The residue that stands out at this site is a tryptophan carried on a helix of the target, which in the starting model lies against a phenylalanine from the antibody's heavy chain. The target is the antirestriction protein ArdR from the Pseudomonas syringae group, and the binder is an antibody Fv. Every structure and every outcome below was computed from modelled interfaces, not measured, so whether any of these antibodies truly binds is unknown.

Target sequence: MQQLIEALRSTAAKWRAGNLEYREGVVLIWQGAVYGWKDSLRDPSDENPGVYAVNETDHIFIAEGGDECNGAKCWVAAVLDNK
Starting antibody, heavy and light chains: VH: QVQLQESGPGLVKPSETLSLTCTVSGGSISSGFQYWGWIRQPPGKGLEWIGSIFNQGMIQYNPSLKSRVTISVDTSKNQFSLKMNSMTAADTAVYYCARNGNKPRDEKELRPNGNFEYWGQGTLVTVSS VL: QSALTQPPSVSGAPGQRVAISCTGSSALIRAHTNIHWYQQLPRTAPKLLIYGNDKRPSGVPDRFSGSQSGTSASLVITGLQPEDEADYFCQSGDIRSLTVVFGTGTKVTVL

Residues are numbered sequentially along each chain shown; H: marks the heavy chain and L: the light chain.

That tryptophan is target Trp15. Beyond it the site offers strand residues, including Trp30, Val34, Tyr35 and Trp37, and an acidic stretch around Asp46, Glu47 and Glu68. In the starting model H:Phe33 in CDR-H1 lay against target Trp15, Tyr35 and Gly36. CDR-H3 ran beside the strand, with H:Lys108 and H:Leu110 pairing backbone to backbone with target Asp39 and Trp37, and H:Arg111 forming a salt bridge to target Glu47. From CDR-L3, the side chain of L:Arg96 hydrogen-bonded to the backbone of target Ser45, Glu68 and Cys69.

The first candidate carried H:G32K, in CDR-H1. The original glycine had no lasting contact with the target. The model suggested that H:G32K left affinity for the target lower than before, so the starting design remained the current lead. H:Lys32 did little more than graze target Asn19, while L:Arg96 lost its bond to the backbone of target Cys69. A likely reason is that the lysine brought a positive charge to a spot where it found no acidic partner.

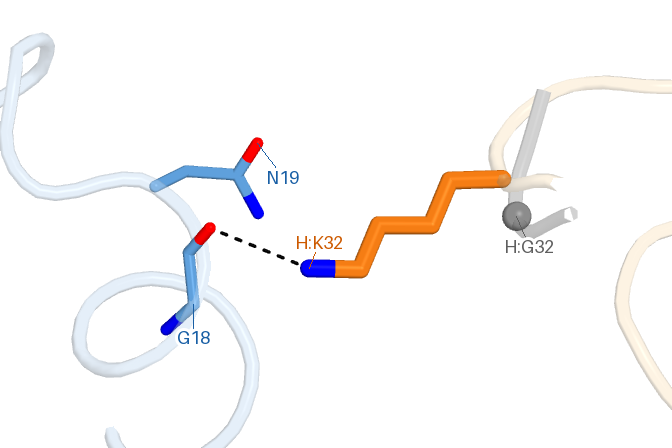
H:G32K in close-up, with the old side chain gray, the new one orange and target residues Gly18 and Asn19 blue. These views use one predicted model apiece and draw its polar contacts as dashes; a bond that most other predictions lack is treated as absent in the text.

The next candidate moved to CDR-H2 with H:Q56S. H:Gln56 had only light contact with target Ala33 and Val34. What H:Q56S did to predicted binding was leave it roughly as it was, and the lead did not change. H:Ser56 rested against target Val34 and its side chain hydrogen-bonded to that residue's backbone, but H:Phe33 came away from target Trp15. The gain and the loss may have offset each other.

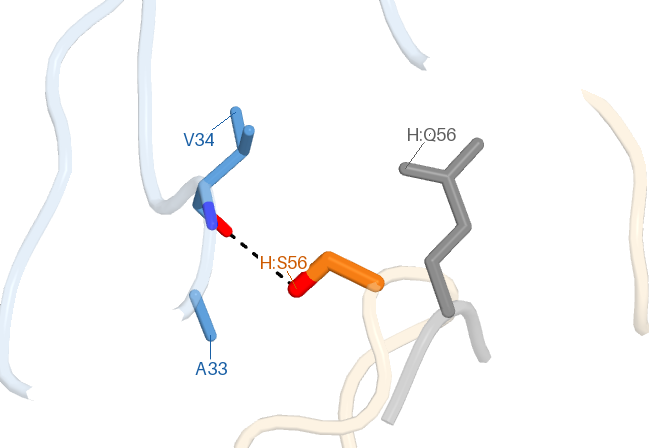
H:Q56S in close-up, with target residues Ala33 and Val34.

H:N102L followed, in CDR-H3, at a position where the asparagine made no lasting contact with the target. With H:N102L made, the binder was expected to bind the target about equally well, and the change was not carried forward. H:Leu102 found no target contact either, which fits a side chain lying outside the interface.

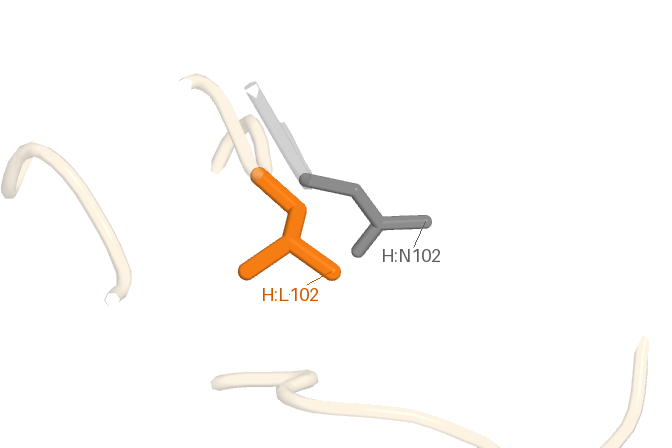
H:N102L in close-up, with no target residue near enough to be drawn.

The next candidate returned to CDR-H1 with H:G32N, again replacing the glycine that touched nothing on the target. The H:G32N variant showed no clear predicted gain or loss, and the current lead stayed in place. H:Asn32 skimmed target Trp15 and Asn19. Asparagine is smaller than lysine and uncharged, which may be why it was tolerated where lysine was not.

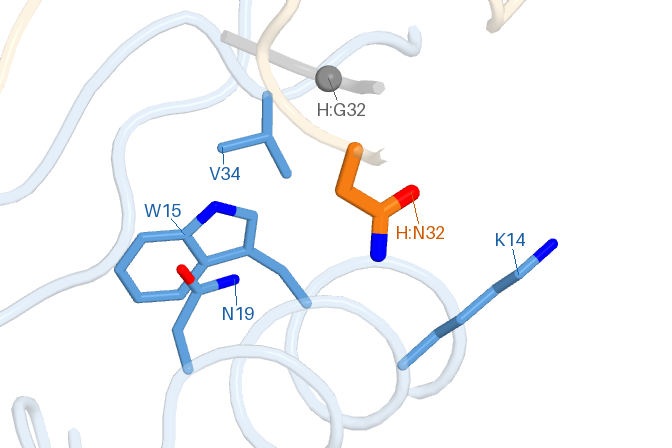
H:G32N in close-up, with target residues Lys14, Trp15, Asn19 and Val34.

H:Q56T came next, at the CDR-H2 position where glutamine only lightly met target Ala33 and Val34. The model suggested that H:Q56T left affinity for the target higher than before, and this candidate became the current lead. Like serine, H:Thr56 rested against target Val34 and used its side chain to hydrogen-bond to that residue's backbone. H:Leu110 now reached target Trp15, although H:Phe33 gave up Trp15 and Gly36, and H:Phe54 gave up Tyr35. Threonine has serine's hydroxyl plus a methyl group, and that extra nonpolar surface beside a valine may account for the difference between them.

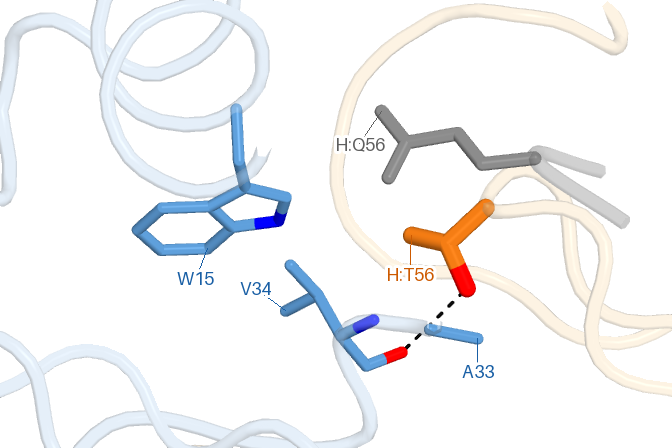
H:Q56T in close-up, with target residues Trp15, Ala33 and Val34.

With threonine in place, the next candidate added H:M58L, also in CDR-H2. H:Met58 had slight contact with target Ala33 and Tyr35. What H:M58L did to binding, by prediction, was strengthen it, and the change was kept. H:Leu58 made similarly light contact, now spread over target Trp30, Gln31, Ala33 and Tyr35, and the backbone of L:Arg96 gained a hydrogen bond to target Asn48. Leucine is nonpolar and less flexible than methionine, which may suit this largely hydrophobic surface, though contacts this light explain the gain only in part.

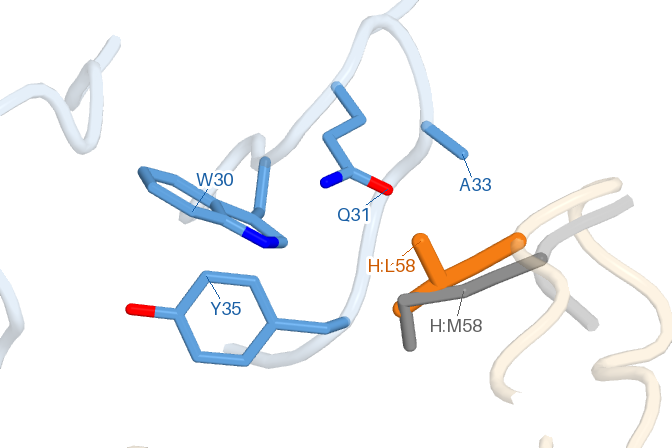
H:M58L in close-up, with target residues Trp30, Gln31, Ala33 and Tyr35.

L:R96E then tested CDR-L3. L:Arg96 held the backbone of target Ser45, Glu68 and Cys69 through its side chain, lay against Asp46, Glu47, Asn48 and Gly71, and had its own backbone bonded to Asn48. If L:R96E were made, the binder was predicted to bind the target far worse, so the arginine stayed. L:Glu96 shifted toward target Trp30, Tyr35 and Asn48, and lost the arginine's hydrogen bonds. It also sat near target Glu47, so the likely reason is a negative charge placed in acidic surroundings that had suited a positive one.

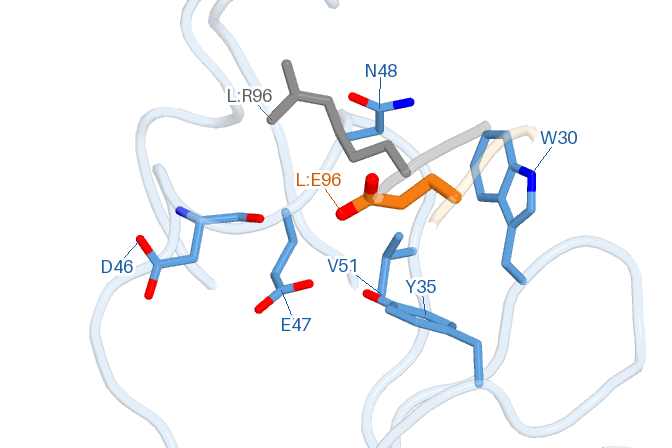
L:R96E in close-up, with target residues Trp30, Tyr35, Asp46, Glu47, Asn48 and Val51.

The next candidate carried H:Q60R, near the end of CDR-H2, where glutamine lightly met target Trp30 and Gln31. The H:Q60R variant was predicted to bring no real gain and no real loss, and it was set aside. H:Arg60 lay more firmly against target Trp30. Why that closer contact brought no benefit is not clear from the model.

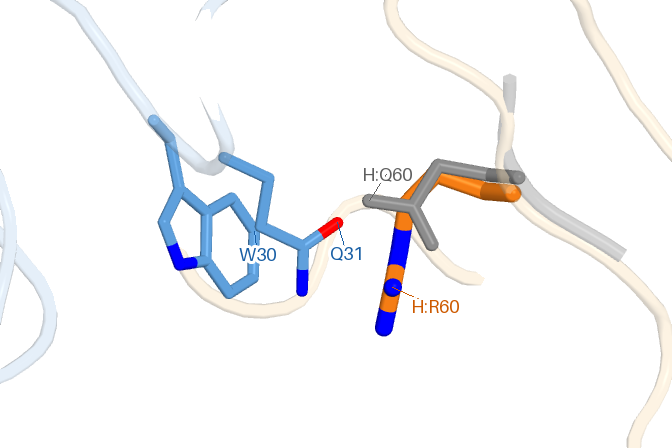
H:Q60R in close-up, with target residues Trp30 and Gln31.

L:I95R changed the CDR-L3 residue just before L:Arg96. L:Ile95 had only a marginal contact with target Asp46. The model suggested that L:I95R left affinity for the target higher than before, and the candidate became the current lead. L:Arg95 itself made no lasting contact. Elsewhere, H:Arg105 in CDR-H3 formed a salt bridge with target Glu21, while the backbone bond from L:Arg96 to Asn48 was lost. A positive charge in the neighborhood of target Asp46 may help without direct contact, but the contacts do not settle the matter.

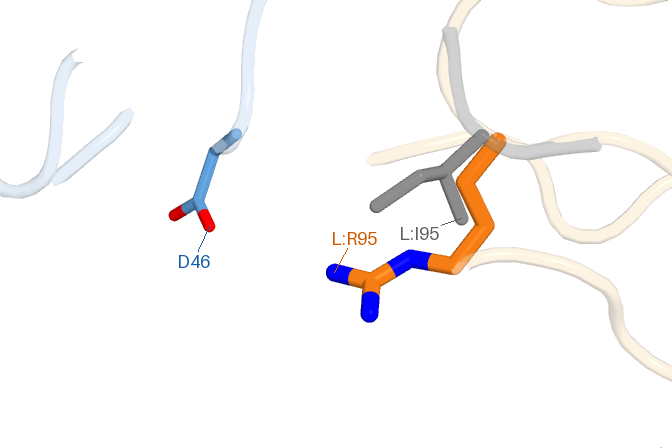
L:I95R in close-up, with target residue Asp46.

H:F33L came next, in CDR-H1. By this stage H:Phe33 rested against target Tyr35 alone. What H:F33L did to predicted binding was leave it close to where it was, and phenylalanine was retained. H:Leu33 also rested against target Tyr35, and L:Arg30 gained a side-chain bond to the backbone of Cys69. Either hydrophobic side chain seems able to cover the tyrosine.

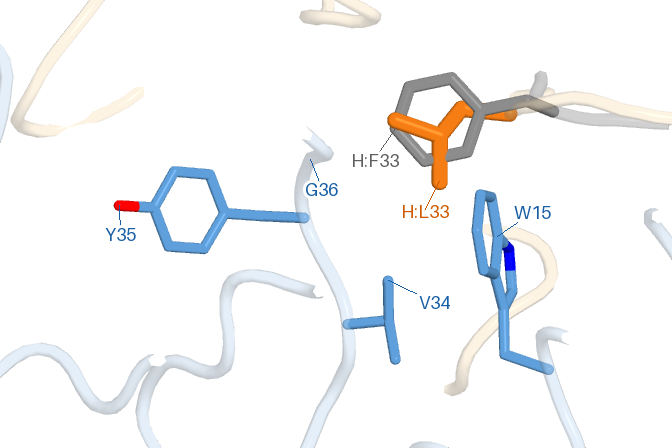
H:F33L in close-up, with target residues Trp15, Val34, Tyr35 and Gly36.

In CDR-L1, L:L28N replaced a leucine that had no lasting contact with the target. With L:L28N made, the binder was expected to bind the target about equally well, and the lead was unchanged. L:Asn28 made no contact either, so the swap from nonpolar to polar probably went unnoticed by the target.

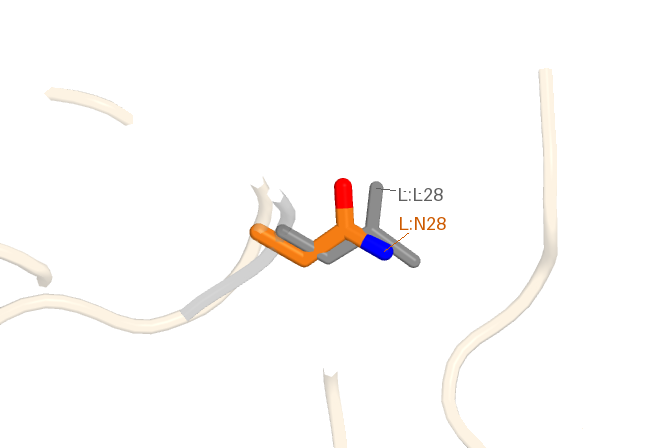
L:L28N in close-up, with no target residue near enough to be drawn.

H:N115D changed a CDR-H3 asparagine that was also out of touch with the target. The H:N115D variant was, by prediction, neither a clear gain nor a clear loss, and it was not carried forward. H:Asp115 stayed clear of the target. H:Leu58 settled against target Trp30 and L:Arg30 bonded to the backbone of Cys69, but these shifts did not move the overall prediction.

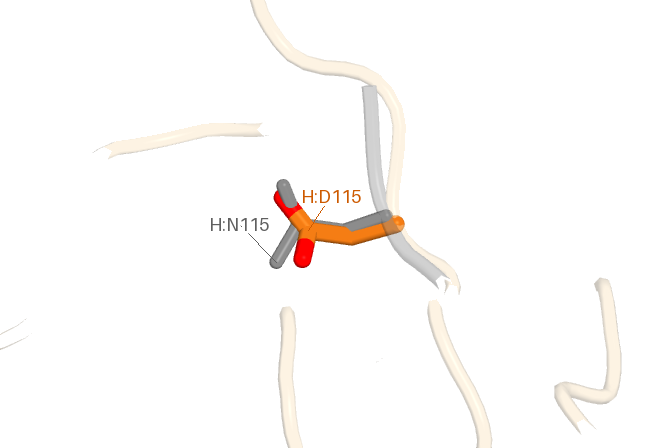
H:N115D in close-up, with no target residue near enough to be drawn.

The next candidate came back to CDR-H1 with H:F33H, replacing the phenylalanine that rested against target Tyr35. The model suggested that H:F33H left affinity for the target much lower than before, and phenylalanine stayed. H:His33 only brushed target Tyr35 and Gly36, and the salt bridge between H:Arg105 and target Glu21 disappeared. Since leucine was tolerated here, the likely problem is histidine's polarity at a spot that calls for a hydrophobic side chain.

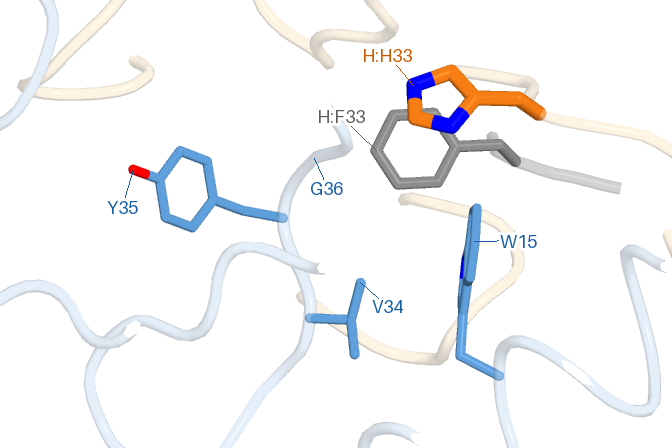
H:F33H in close-up, with target residues Trp15, Val34, Tyr35 and Gly36.

L:H32D followed in CDR-L1, where the histidine had no lasting contact with the target in the current lead. What L:H32D did to predicted binding was leave it much as it was, and the change was dropped. L:Asp32 made no lasting contact either. The backbone of L:Arg96 regained its bond to target Asn48 and L:Ser97 met Glu68, yet the contacts do not show why these additions counted for so little.

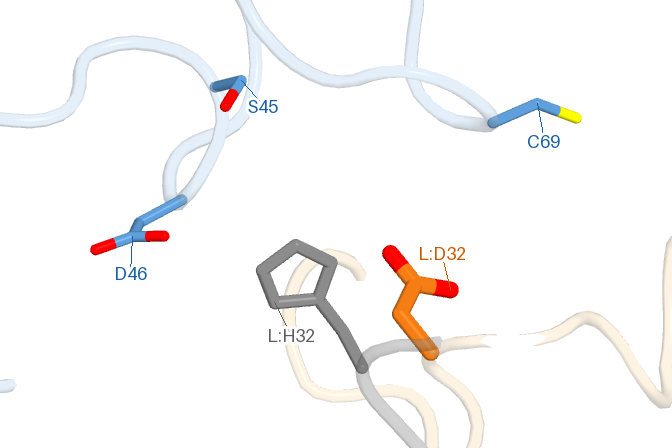
L:H32D in close-up, with target residues Ser45, Asp46 and Cys69.

The last candidate carried H:R105S, in CDR-H3, removing the arginine that formed the salt bridge with target Glu21. If H:R105S were made, the binder was predicted to bind the target about equally well, so the lead kept its arginine. H:Ser105 reached nothing on the target. The salt bridge therefore seems to add little, perhaps because it lies apart from the main contacts.

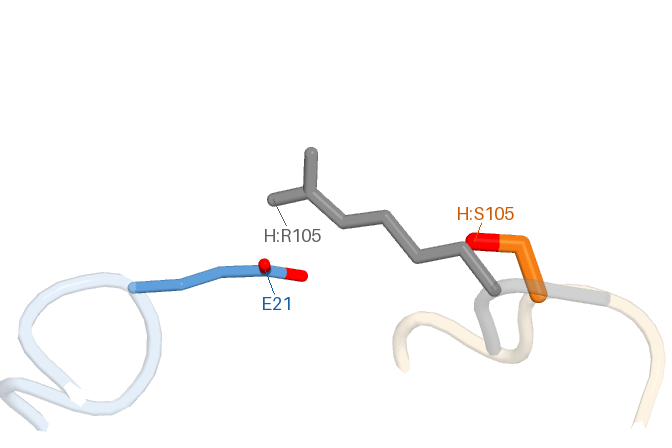
H:R105S in close-up, with target residue Glu21.

The overall best was thus the candidate carrying H:Q56T + H:M58L + L:I95R, predicted to bind far better than the starting design.

Final antibody, heavy and light chains: VH: QVQLQESGPGLVKPSETLSLTCTVSGGSISSGFQYWGWIRQPPGKGLEWIGSIFNTGLIQYNPSLKSRVTISVDTSKNQFSLKMNSMTAADTAVYYCARNGNKPRDEKELRPNGNFEYWGQGTLVTVSS VL: QSALTQPPSVSGAPGQRVAISCTGSSALIRAHTNIHWYQQLPRTAPKLLIYGNDKRPSGVPDRFSGSQSGTSASLVITGLQPEDEADYFCQSGDRRSLTVVFGTGTKVTVL

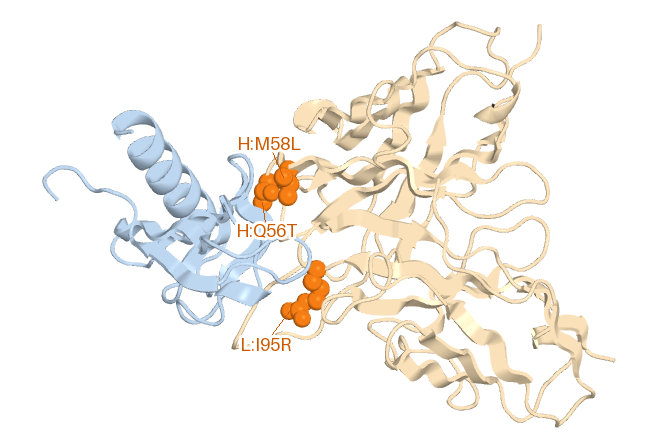
The whole final complex, with the target pale blue, the binder pale orange and the side chains that differ from the start shown as orange spheres.

For this target, the predictions favor an arginine at L:96, where it can hold the backbone of target Ser45, Glu68 and Cys69 amid acidic neighbors; glutamate there carried a heavy predicted cost. They favor a hydrophobic side chain at H:33 against target Tyr35, with phenylalanine and leucine about equal and histidine much worse. At H:56 a small side chain with a hydroxyl suits the backbone of target Val34, and threonine's added methyl appears to matter, since serine brought no clear gain. Leucine is favored over methionine at H:58, and arginine over isoleucine at L:95, though the reason for the latter is less certain.

The CDR-H3 stretch from H:Lys108 to H:Arg111 joins target Trp37, Asp39, Arg42 and Glu47 through backbone pairing and a salt bridge. None of those residues was varied, so their importance is inferred from the model alone. H:Glu109 sits close to target Asp46, a like-charge pairing that remains untested.

The predictions advise against a lysine at H:32, whereas asparagine there was neutral. Changes at H:102, H:115, L:28 and L:32, which lay out of contact, made little difference. Nor did a new contact guarantee a gain: H:Arg60 met target Trp30 more firmly without predicted benefit, and the salt bridge from H:Arg105 could be removed at no clear cost.